Student: The target is glutaredoxin from Magnoliopsida: MAMNKAKELVSTNPVVVFSKTSCPFCVKVKQLLNQLGAKYTTVELDTEKDGGEIQSALHEWTGQRTVPNVFIGGNHIGGCDKTTGMHQEGKLVPLLADAGAVASASASA

The starting antibody Fv is: VH: QVQLVQSGAEVKKPGASVKVSCKASGYTNLLARMHWVRQAPGQGLEWMGYIRPVNGVTKYNEKFKGKATMTSDTSASTAYMELSSLRSDDTAVYYCARGPGGGKAFEYWGQGTTVTVSS VL: DIVMTQSPSTLSASVGDRVTITCKASQSISNDLAWYQQKPGKAPKLLISDATSLQSGVPSRFSGSGSGTEFTLTISSLQPDDFATYFCQQNDYLTSTFGQGTKLEIK

Modelled complex:
């Protein structure tokens, strides 16, 4: 149930951020994505009826139990440190463009 | 559970083209990339590039730009790679490969398609 | 482009030996490294992802270590089924590069 839901979200949305509304690192990742003009889908696990089950499924599937838990183009990226690190290496914007989450010409910030 | 089944071996003359197919089953990740990897006889593995079937986005290893063209038919769950203007040094086994989340490490591989280019 | 250099190119060993294969990246790749085993006439088989994560169904005698620019694959006690060619792979989600391979032969 929750495993299939997590996989469906990741496989049909260019960017998925599994998040909690109370999480400062989740806010930091969302702010970075907003600054880049990226379109993303957020799943707030602390407000979802089955949020705990989804988080457990993500842990089983990816090895990551924490939020933010970021997927781009169907790929598990990781948390805040990995996402911001990829940006610092100049890899995040091309990955977002490849997934169709930003327009290629406008993905420069 | 995931299977990648490739088209059969091909024998071609120099200057011809060949189109290799890779049909995916058992996994329906619409965003997943399909990668192509070449292995010349007695040589190592070379990454050629990928296609993302859902939107047709491709990325080619620079070495193969102009030689390889990657396409897909999402309704048939099939990716294709066409090699043009074949030369004898295009003789190799060509694999399709896919990761479970669409690209990090290649957990799933096709059986390989041998393309032989000879006079 | 990132160059992945494996050493040794060929390794001769006996059943029961502990063997180590090294893969060096021309620049830091964090832990974006995988190891594959390939037997003649067969497609590669994924052994290890993320430098250290053993794939399901792969024997525990296989292990990976390293980060940044230097990585190792270790087989703690070589078995007959382990004679094969091994490849490392860097993958940054955009491009990929394989090492040239290490052929592990029976002594």
């Amino acid at each position: 149930m929750a495993m299939n839901k997590a996989k469906e979200l990741v496989s049909t949305n260019p960017v998925v951020v599994f998040s909690k509304t109370s999480c400062p690192f989740c806010v930091k990742v969302k702010q970075l994505l907003n600054q880049l003009g990226a379109k993303y889908t957020t799943v707030e696990l602390d407000t979802e009826k089955d949020g705990g089950e989804i988080q457990s499924a993500l842990h089983e599937w990816t090895g990551q139990r924490t939020v933010p838990n970021v997927f781009i183009g169907g790929n598990h990226i990781g948390g805040c440190d990995k996402t911001t690190g990829m940006h610092q290496e100049g890899k995040l914007v091309p990955l977002l463009a490849d997934a169709g989450a930003v327009a290629s010409a406008s993905a420069s910030a | 559970q995931v299977q990648l089944v490739q088209s059969g071996a091909e024998v071609k003359k120099p200057g011809a083209s060949v189109k290799v197919s890779c049909k995916a089953s058992g996994y329906t990740n619409l965003l997943a990339r399909m990668h192509w990897v070449r292995q010349a006889p007695g040589q190592g593995l070379e990454w050629m590039g990928y296609i993302r079937p859902v939107n047709g986005v491709t990325k080619y290893n620079e070495k193969f730009k102009g030689k390889a063209t990657m396409t897909s038919d999402t309704s048939a769950s099939t990716a294709y790679m066409e090699l043009s203007s074949l030369r004898s040094d295009d003789t190799a086994v060509y694999y399709c490969a896919r990761g479970p989340g669409g690209g990090k490490a290649f957990e799933y591989w096709g059986q390989g398609t041998t393309v032989t280019v000879s006079s | 482009d990132i160059v992945m250099t494996q050493s040794p190119s060929t390794l001769s060993a006996s059943v029961g030996d502990r063997v180590t294969i090294t893969c060096k990246a021309s620049q830091s790749i964090s832990n974006d490294l995988a190891w594959y085993q390939q037997k003649p006439g067969k497609a590669p088989k994924l052994l290890i992802s993320d430098a250290t994560s053993l794939q399901s169904g792969v024997p525990s005698r296989f292990s990976g270590s390293g980060s940044g620019t230097e990585f190792t694959l270790t087989i703690s006690s070589l078995q007959p089924d382990d004679f094969a060619t091994y490849f490392c792979q860097q993958n940054d989600y955009l491009t990929s590069t394989f090492g040239q391979g290490t052929k592990l032969e029976i002594k």

Tutor: All structures and outcomes here are computed predictions, not lab measurements.

Student: Numbering each chain sequentially, I mark heavy and light residues H: and L: and leave the target's unprefixed. The first edit is L:Y93R, in CDR-L3. The tyrosine lies against Asn75, Ile77, Met86 and Leu95 and hydrogen-bonds to the His76 backbone. What happens?

Tutor: The mutant scores about level with the start, which remains the baseline. Arginine keeps the His76 bond and touches Ile77 and Leu95, but brings its positive charge near Lys82. Its long side chain may cover enough of the ring's role.

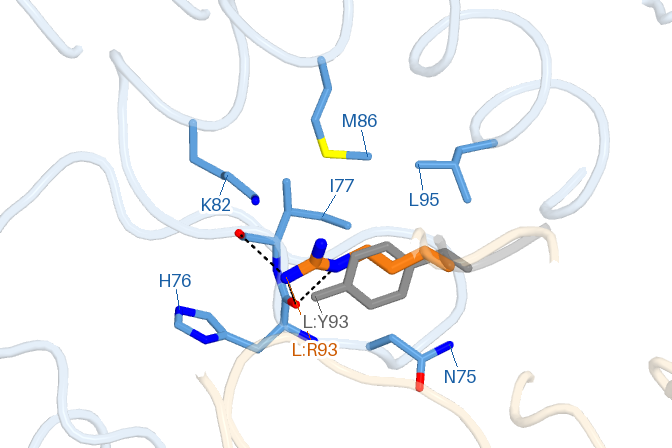
L:Y93R near His76, Ile77, Lys82 and Leu95, with the old side chain gray, the new one orange and target residues blue. Here and below, any dashes link polar atoms that lie close in one sampled model; the discussion ignores those that don't recur across predictions.

Student: In CDR-H1, H:Leu31 rests against Ser11, Asn13, Gly73 and Gly74. How does H:L31Y fare?

Tutor: Predicted affinity is essentially unchanged. Tyrosine picks up Thr12 and Pro14 and lets go of Gly74, apparently an even trade.

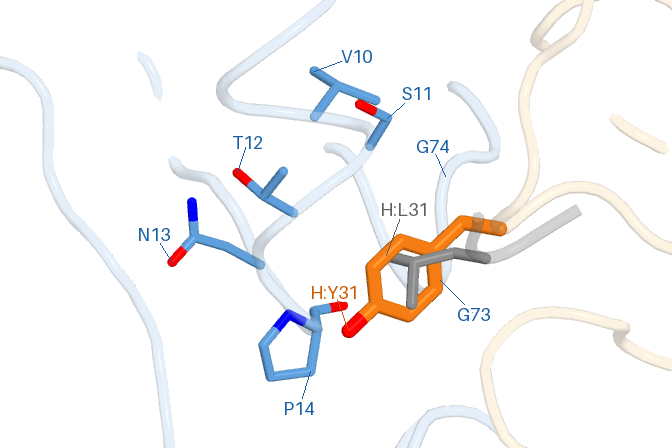
H:L31Y beside Ser11, Thr12, Asn13, Pro14 and Gly73.

Student: And H:L31F, the same ring without the hydroxyl?

Tutor: It also ties with the baseline. Phenylalanine reaches the same residues as tyrosine, suggesting that the hydroxyl adds little. Leucine stays.

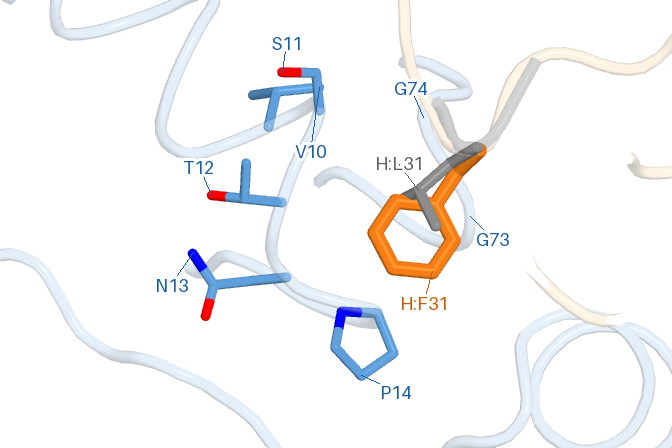
H:L31F with Ser11, Asn13, Pro14 and Gly73.

Student: H:Tyr50, in CDR-H2, leans on the helix residue Asp98 and hydrogen-bonds to it. What does H:Y50I do?

Tutor: It brings a large predicted loss. The complex cannot be modelled reliably, so its contacts are unknown. Isoleucine has neither tyrosine's reach nor a hydroxyl to offer the carboxylate, which is a plausible cause.

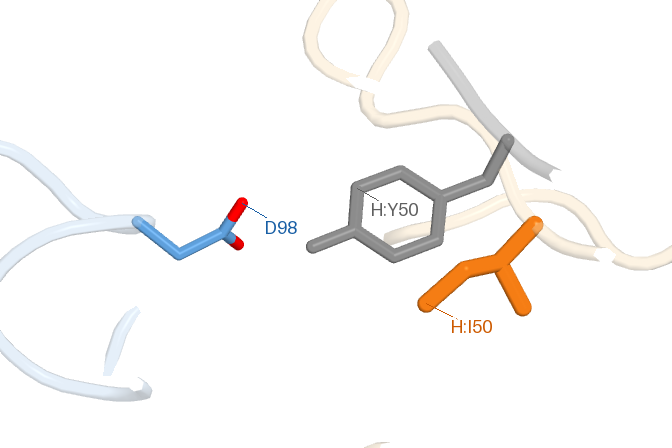
H:Y50I shown with Asp98.

Student: H:Leu30, in CDR-H1, only grazes Ser11. What about H:L30K?

Tutor: This mutant scores far above the baseline and replaces it. Lysine merely brushes Ser11 and Thr12. Elsewhere, L:Leu94 meets Lys91, and H:Asn55 bonds to the Asp98 backbone, although that bond also appears in mutants with no gain. A polar residue may suit this edge position, but the contacts do not explain so large an effect.

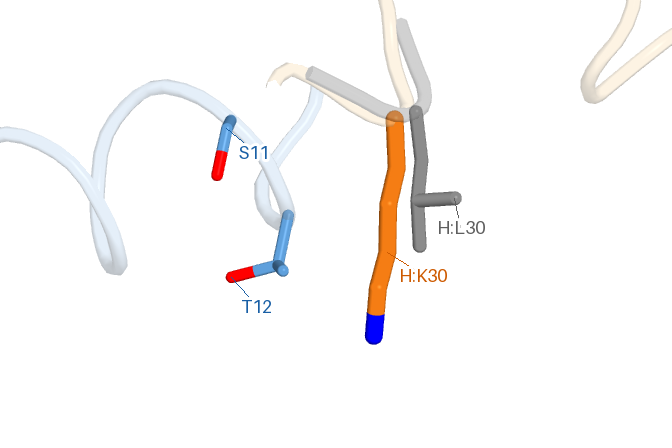
H:L30K next to Ser11 and Thr12.

Student: In this baseline, H:Leu31 has its earlier contacts plus a backbone hydrogen bond with Ser11. What follows from H:L31T?

Tutor: Predicted affinity is much lower. Threonine contacts only Ser11, without the backbone bond. It is probably too short to span the gap to Asn13 and Gly73, as leucine and both rings do.

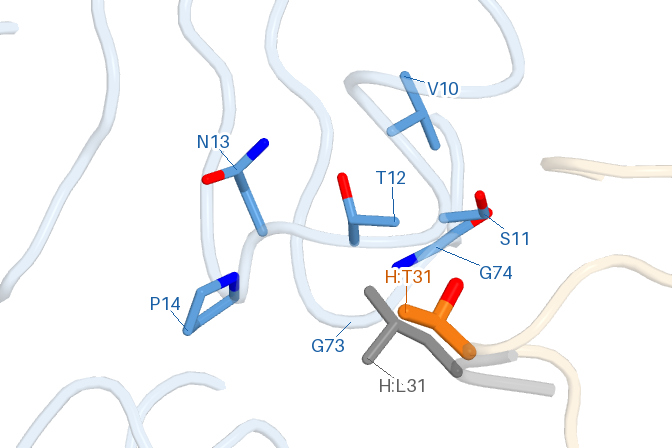
H:L31T among Ser11, Asn13, Gly73 and Gly74.

Student: H:Arg52, in CDR-H2, touches Gly73 and Asp98, with a hydrogen bond to the former's backbone and a salt bridge to the latter. How does H:R52K compare?

Tutor: It is a far poorer predicted binder. Lysine keeps the salt bridge and bonds to the Asp98 backbone, but loses Gly73. H:Tyr50 and H:Val57 stop pressing against Asp98, and the H:Asn55 bond goes. Charge alone seems insufficient: arginine's broad guanidinium group can link loop and helix at once.

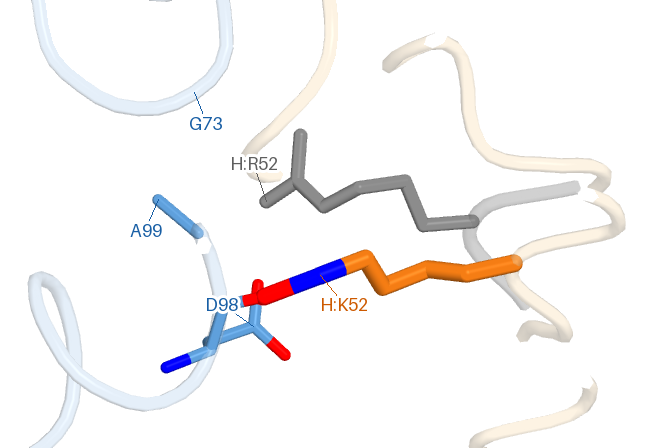
H:R52K with Gly73, Asp98 and Ala99.

Student: H:Gly102, in CDR-H3, bonds backbone to backbone with His76. What is the result of H:G102S?

Tutor: There is no real predicted change, so glycine stays. Serine preserves that bond and also touches and hydrogen-bonds to Trp61. A small side chain appears to fit, without any clear benefit.

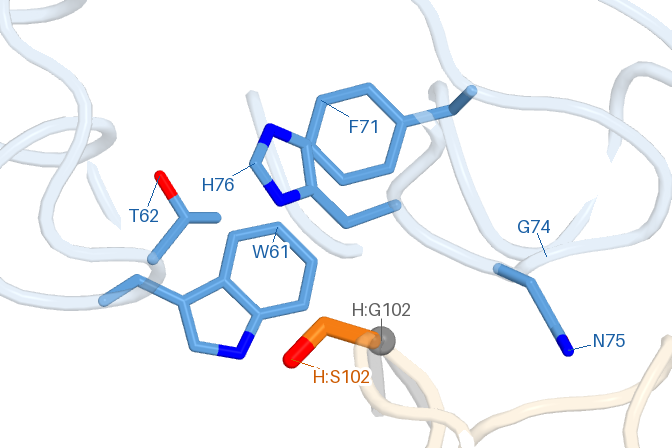
H:G102S near Trp61 and His76.

Student: Returning to H:Tyr50 and its hold on Asp98, what about H:Y50V?

Tutor: It scores far below the baseline, with no trustworthy model of the complex. Like isoleucine, valine is branched and nonpolar, which again points to a need for the ring, its hydroxyl or both.

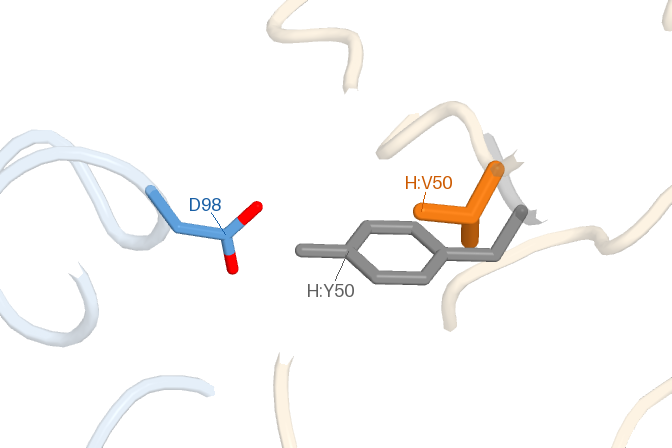
H:Y50V shown with Asp98.

Student: L:Tyr93 still contacts Asn75, Ile77, Met86 and Leu95 and bonds to His76. How does L:Y93L do?

Tutor: It gives a predicted gain and becomes the baseline. Leucine keeps only Asn75 and Leu95, while the H:Gly103 backbone gains a hydrogen bond to Asn75 and H:Lys104 comes near the like-charged Lys82. Being more compact than tyrosine or arginine, leucine may let CDR-H3 settle against the target while still covering the hydrophobic Leu95.

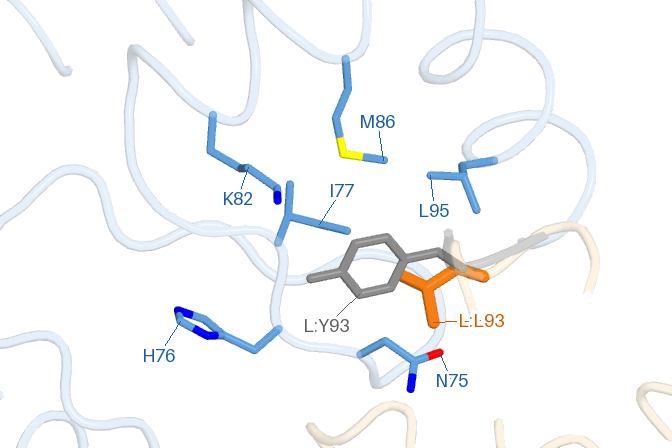
L:Y93L amid Asn75, His76, Ile77, Met86 and Leu95.

Student: H:Gly101, in CDR-H3, makes only faint contact with Trp61 and Gly74. What does H:G101V give?

Tutor: A better predicted binder, carried forward as the baseline. Valine nestles against Lys7, Ser11 and Trp61, and its backbone hydrogen-bonds to Trp61. H:Lys104 also no longer sits close to Lys82. The nonpolar side chain likely fills space that glycine leaves empty beside these helix residues.

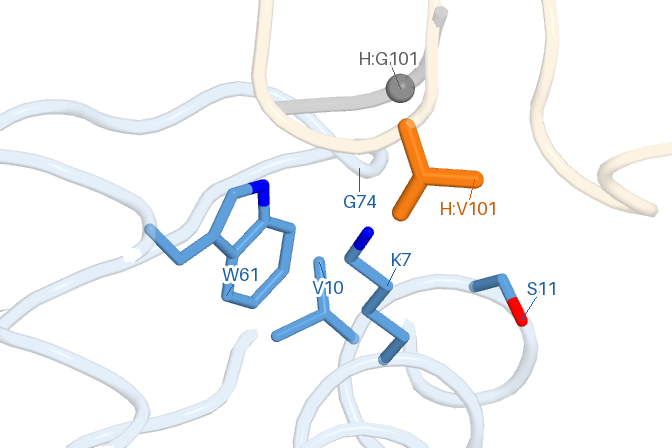
H:G101V with Lys7, Ser11 and Trp61.

Student: H:Arg52 now bonds to the backbones of both Gly73 and Asp98, besides making its salt bridge. What happens with H:R52H?

Tutor: The predicted loss is large. Histidine hardly reaches Asp98, and all those bonds disappear. Shorter and mostly uncharged, it presumably cannot bridge the two sites.

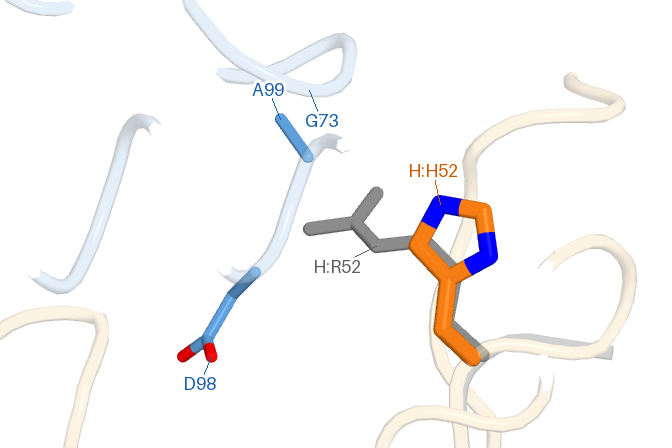
H:R52H near Gly73 and Asp98.

Student: The H:Gly102 backbone now pairs with both Gly74 and His76. And H:G102L?

Tutor: That mutant scores below the baseline. Leucine meets Trp61 and Thr62, and H:Val101 gains Phe71 and Gly74, but both backbone bonds are lost. H:Leu31 also trades Asn13 for Gly74. Since serine keeps the His76 bond, leucine's bulk probably pushes the loop out of position.

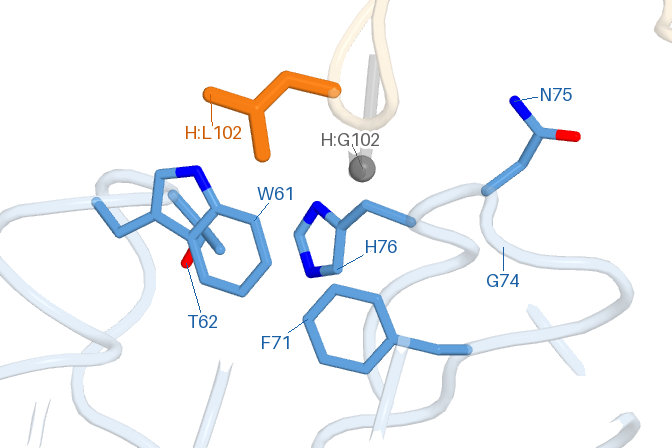
H:G102L beside Trp61, Thr62, Gly74 and His76.

Student: H:Leu31 currently sits against Ser11, Thr12, Asn13 and Gly73. How about H:L31W?

Tutor: Predicted affinity is lower. Tryptophan bonds to the Ser11 and Asn13 backbones and adds Pro14, Gly74 and Ala99, but gives up Thr12, while H:Asn29 loses Ser11. The double ring may crowd a site that tolerates single rings, though the contacts alone do not settle it.

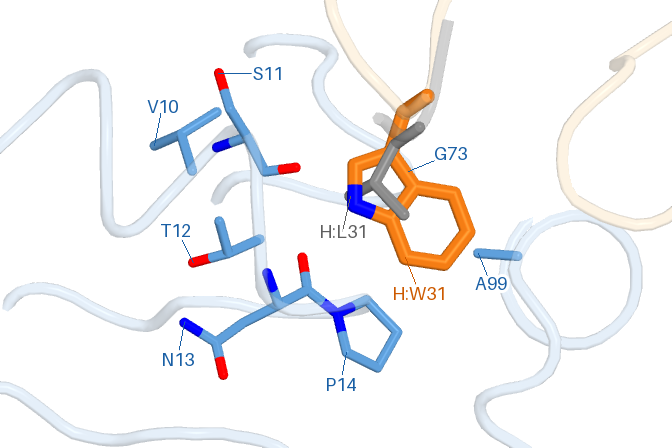
H:L31W among Ser11, Asn13, Pro14, Gly73 and Ala99.

Student: What does H:R52Q do to the arginine's link between Gly73 and Asp98?

Tutor: The mutant is a poorer predicted binder. Glutamine only skims Asp98, and the link is gone. It can donate hydrogen bonds, but seems to lack the necessary length and charge. Why it costs less than lysine or histidine is unclear from the contacts.

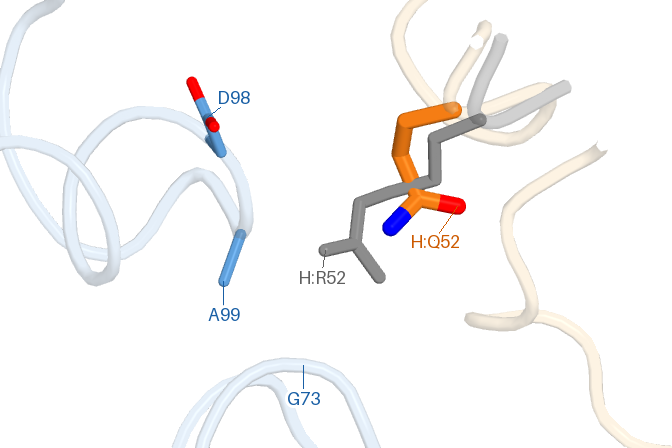
H:R52Q with Gly73 and Asp98.

Student: H:Asn29, in CDR-H1, lies against Ser11. Where does H:N29R land?

Tutor: It scores below the baseline. Arginine retains only a glancing contact with Ser11, so the compact asparagine probably fits this spot more closely.

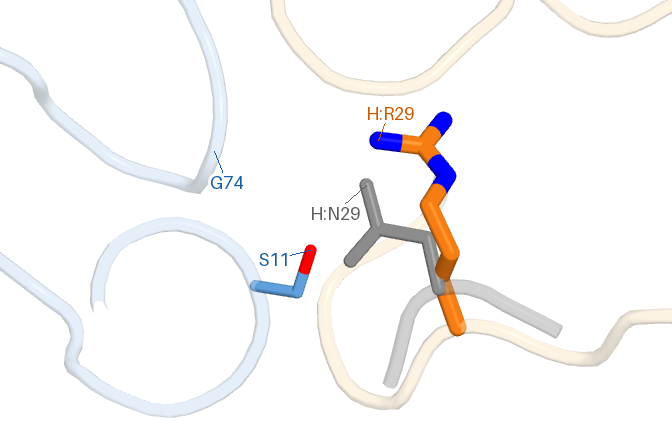
H:N29R near Ser11 and Gly74.

Student: In the same loop, H:Arg33 forms a salt bridge with Asp98. What about H:R33K?

Tutor: Predicted affinity holds about steady, and arginine stays. Lysine loses the bridge and only lightly touches Asn75 and Asp98. This bridge therefore looks less important than the bonds made by H:Arg52.

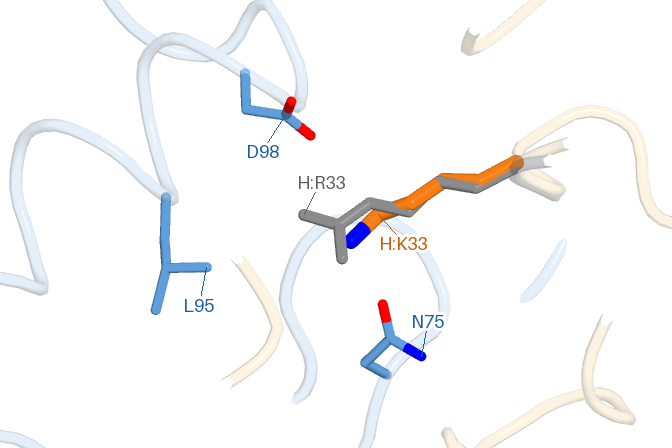
H:R33K with Asn75, Leu95 and Asp98.

Student: H:Lys104, in CDR-H3, just brushes Asn75. How does H:K104R fare?

Tutor: It scores much like the baseline, which is kept. Arginine grazes Asn75 and His76. With the same charge and so little contact, the edit probably changes little for the target.

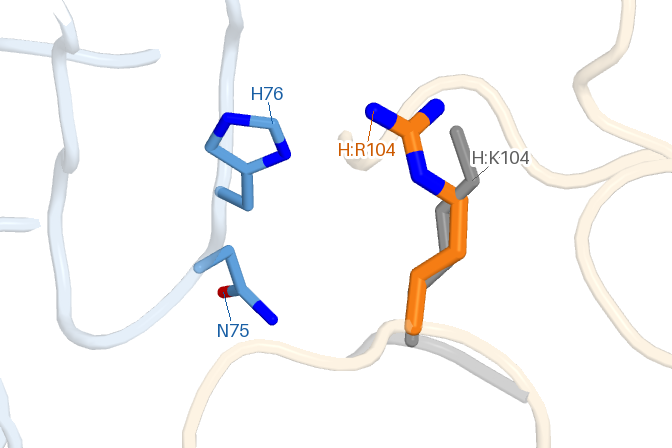
H:K104R beside Asn75 and His76.

Student: Which design ranks best overall?

Tutor: H:L30K+H:G101V+L:Y93L, a far better predicted binder than the start, with a confidently modelled interface. Its sequence is: VH: QVQLVQSGAEVKKPGASVKVSCKASGYTNKLARMHWVRQAPGQGLEWMGYIRPVNGVTKYNEKFKGKATMTSDTSASTAYMELSSLRSDDTAVYYCARGPVGGKAFEYWGQGTTVTVSS VL: DIVMTQSPSTLSASVGDRVTITCKASQSISNDLAWYQQKPGKAPKLLISDATSLQSGVPSRFSGSGSGTEFTLTISSLQPDDFATYFCQQNDLLTSTFGQGTKLEIK

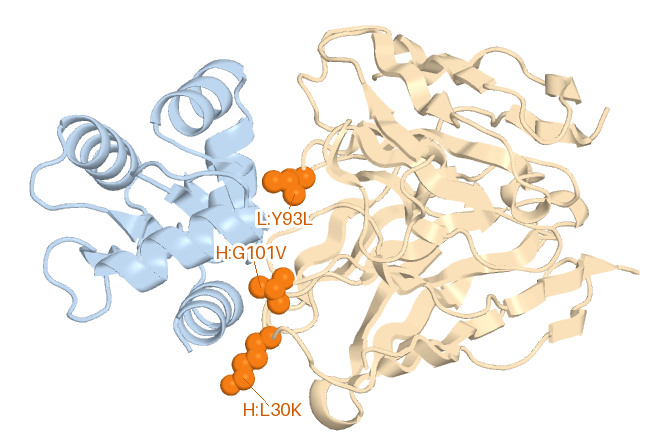
The whole final complex, with the target pale blue, the binder pale orange and the side chains that differ from the start as orange spheres.

Student: So what does this target want from a binder?

Tutor: The predictions favor surrounding Asp98, with H:Tyr50 donating a hydrogen bond and H:Arg52 tying it to the Gly73 backbone. They favor moderately sized hydrophobic side chains nearby: H:Leu31, or a single aromatic ring, between Ser11 and Gly73, H:Val101 against Lys7, Ser11 and Trp61, and L:Leu93 against Asn75 and Leu95. Glycine or serine at H:102 preserves backbone pairing with His76. At the edge, H:Lys30 is strongly preferred to leucine, for uncertain reasons, while H:33 and H:104 accept either lysine or arginine.

They disfavor replacing H:Arg52, even with lysine, and putting branched aliphatic residues at H:50. They also argue against threonine or tryptophan at H:31, arginine at H:29, and bulk at H:102 that adds contacts at the expense of backbone hydrogen bonds.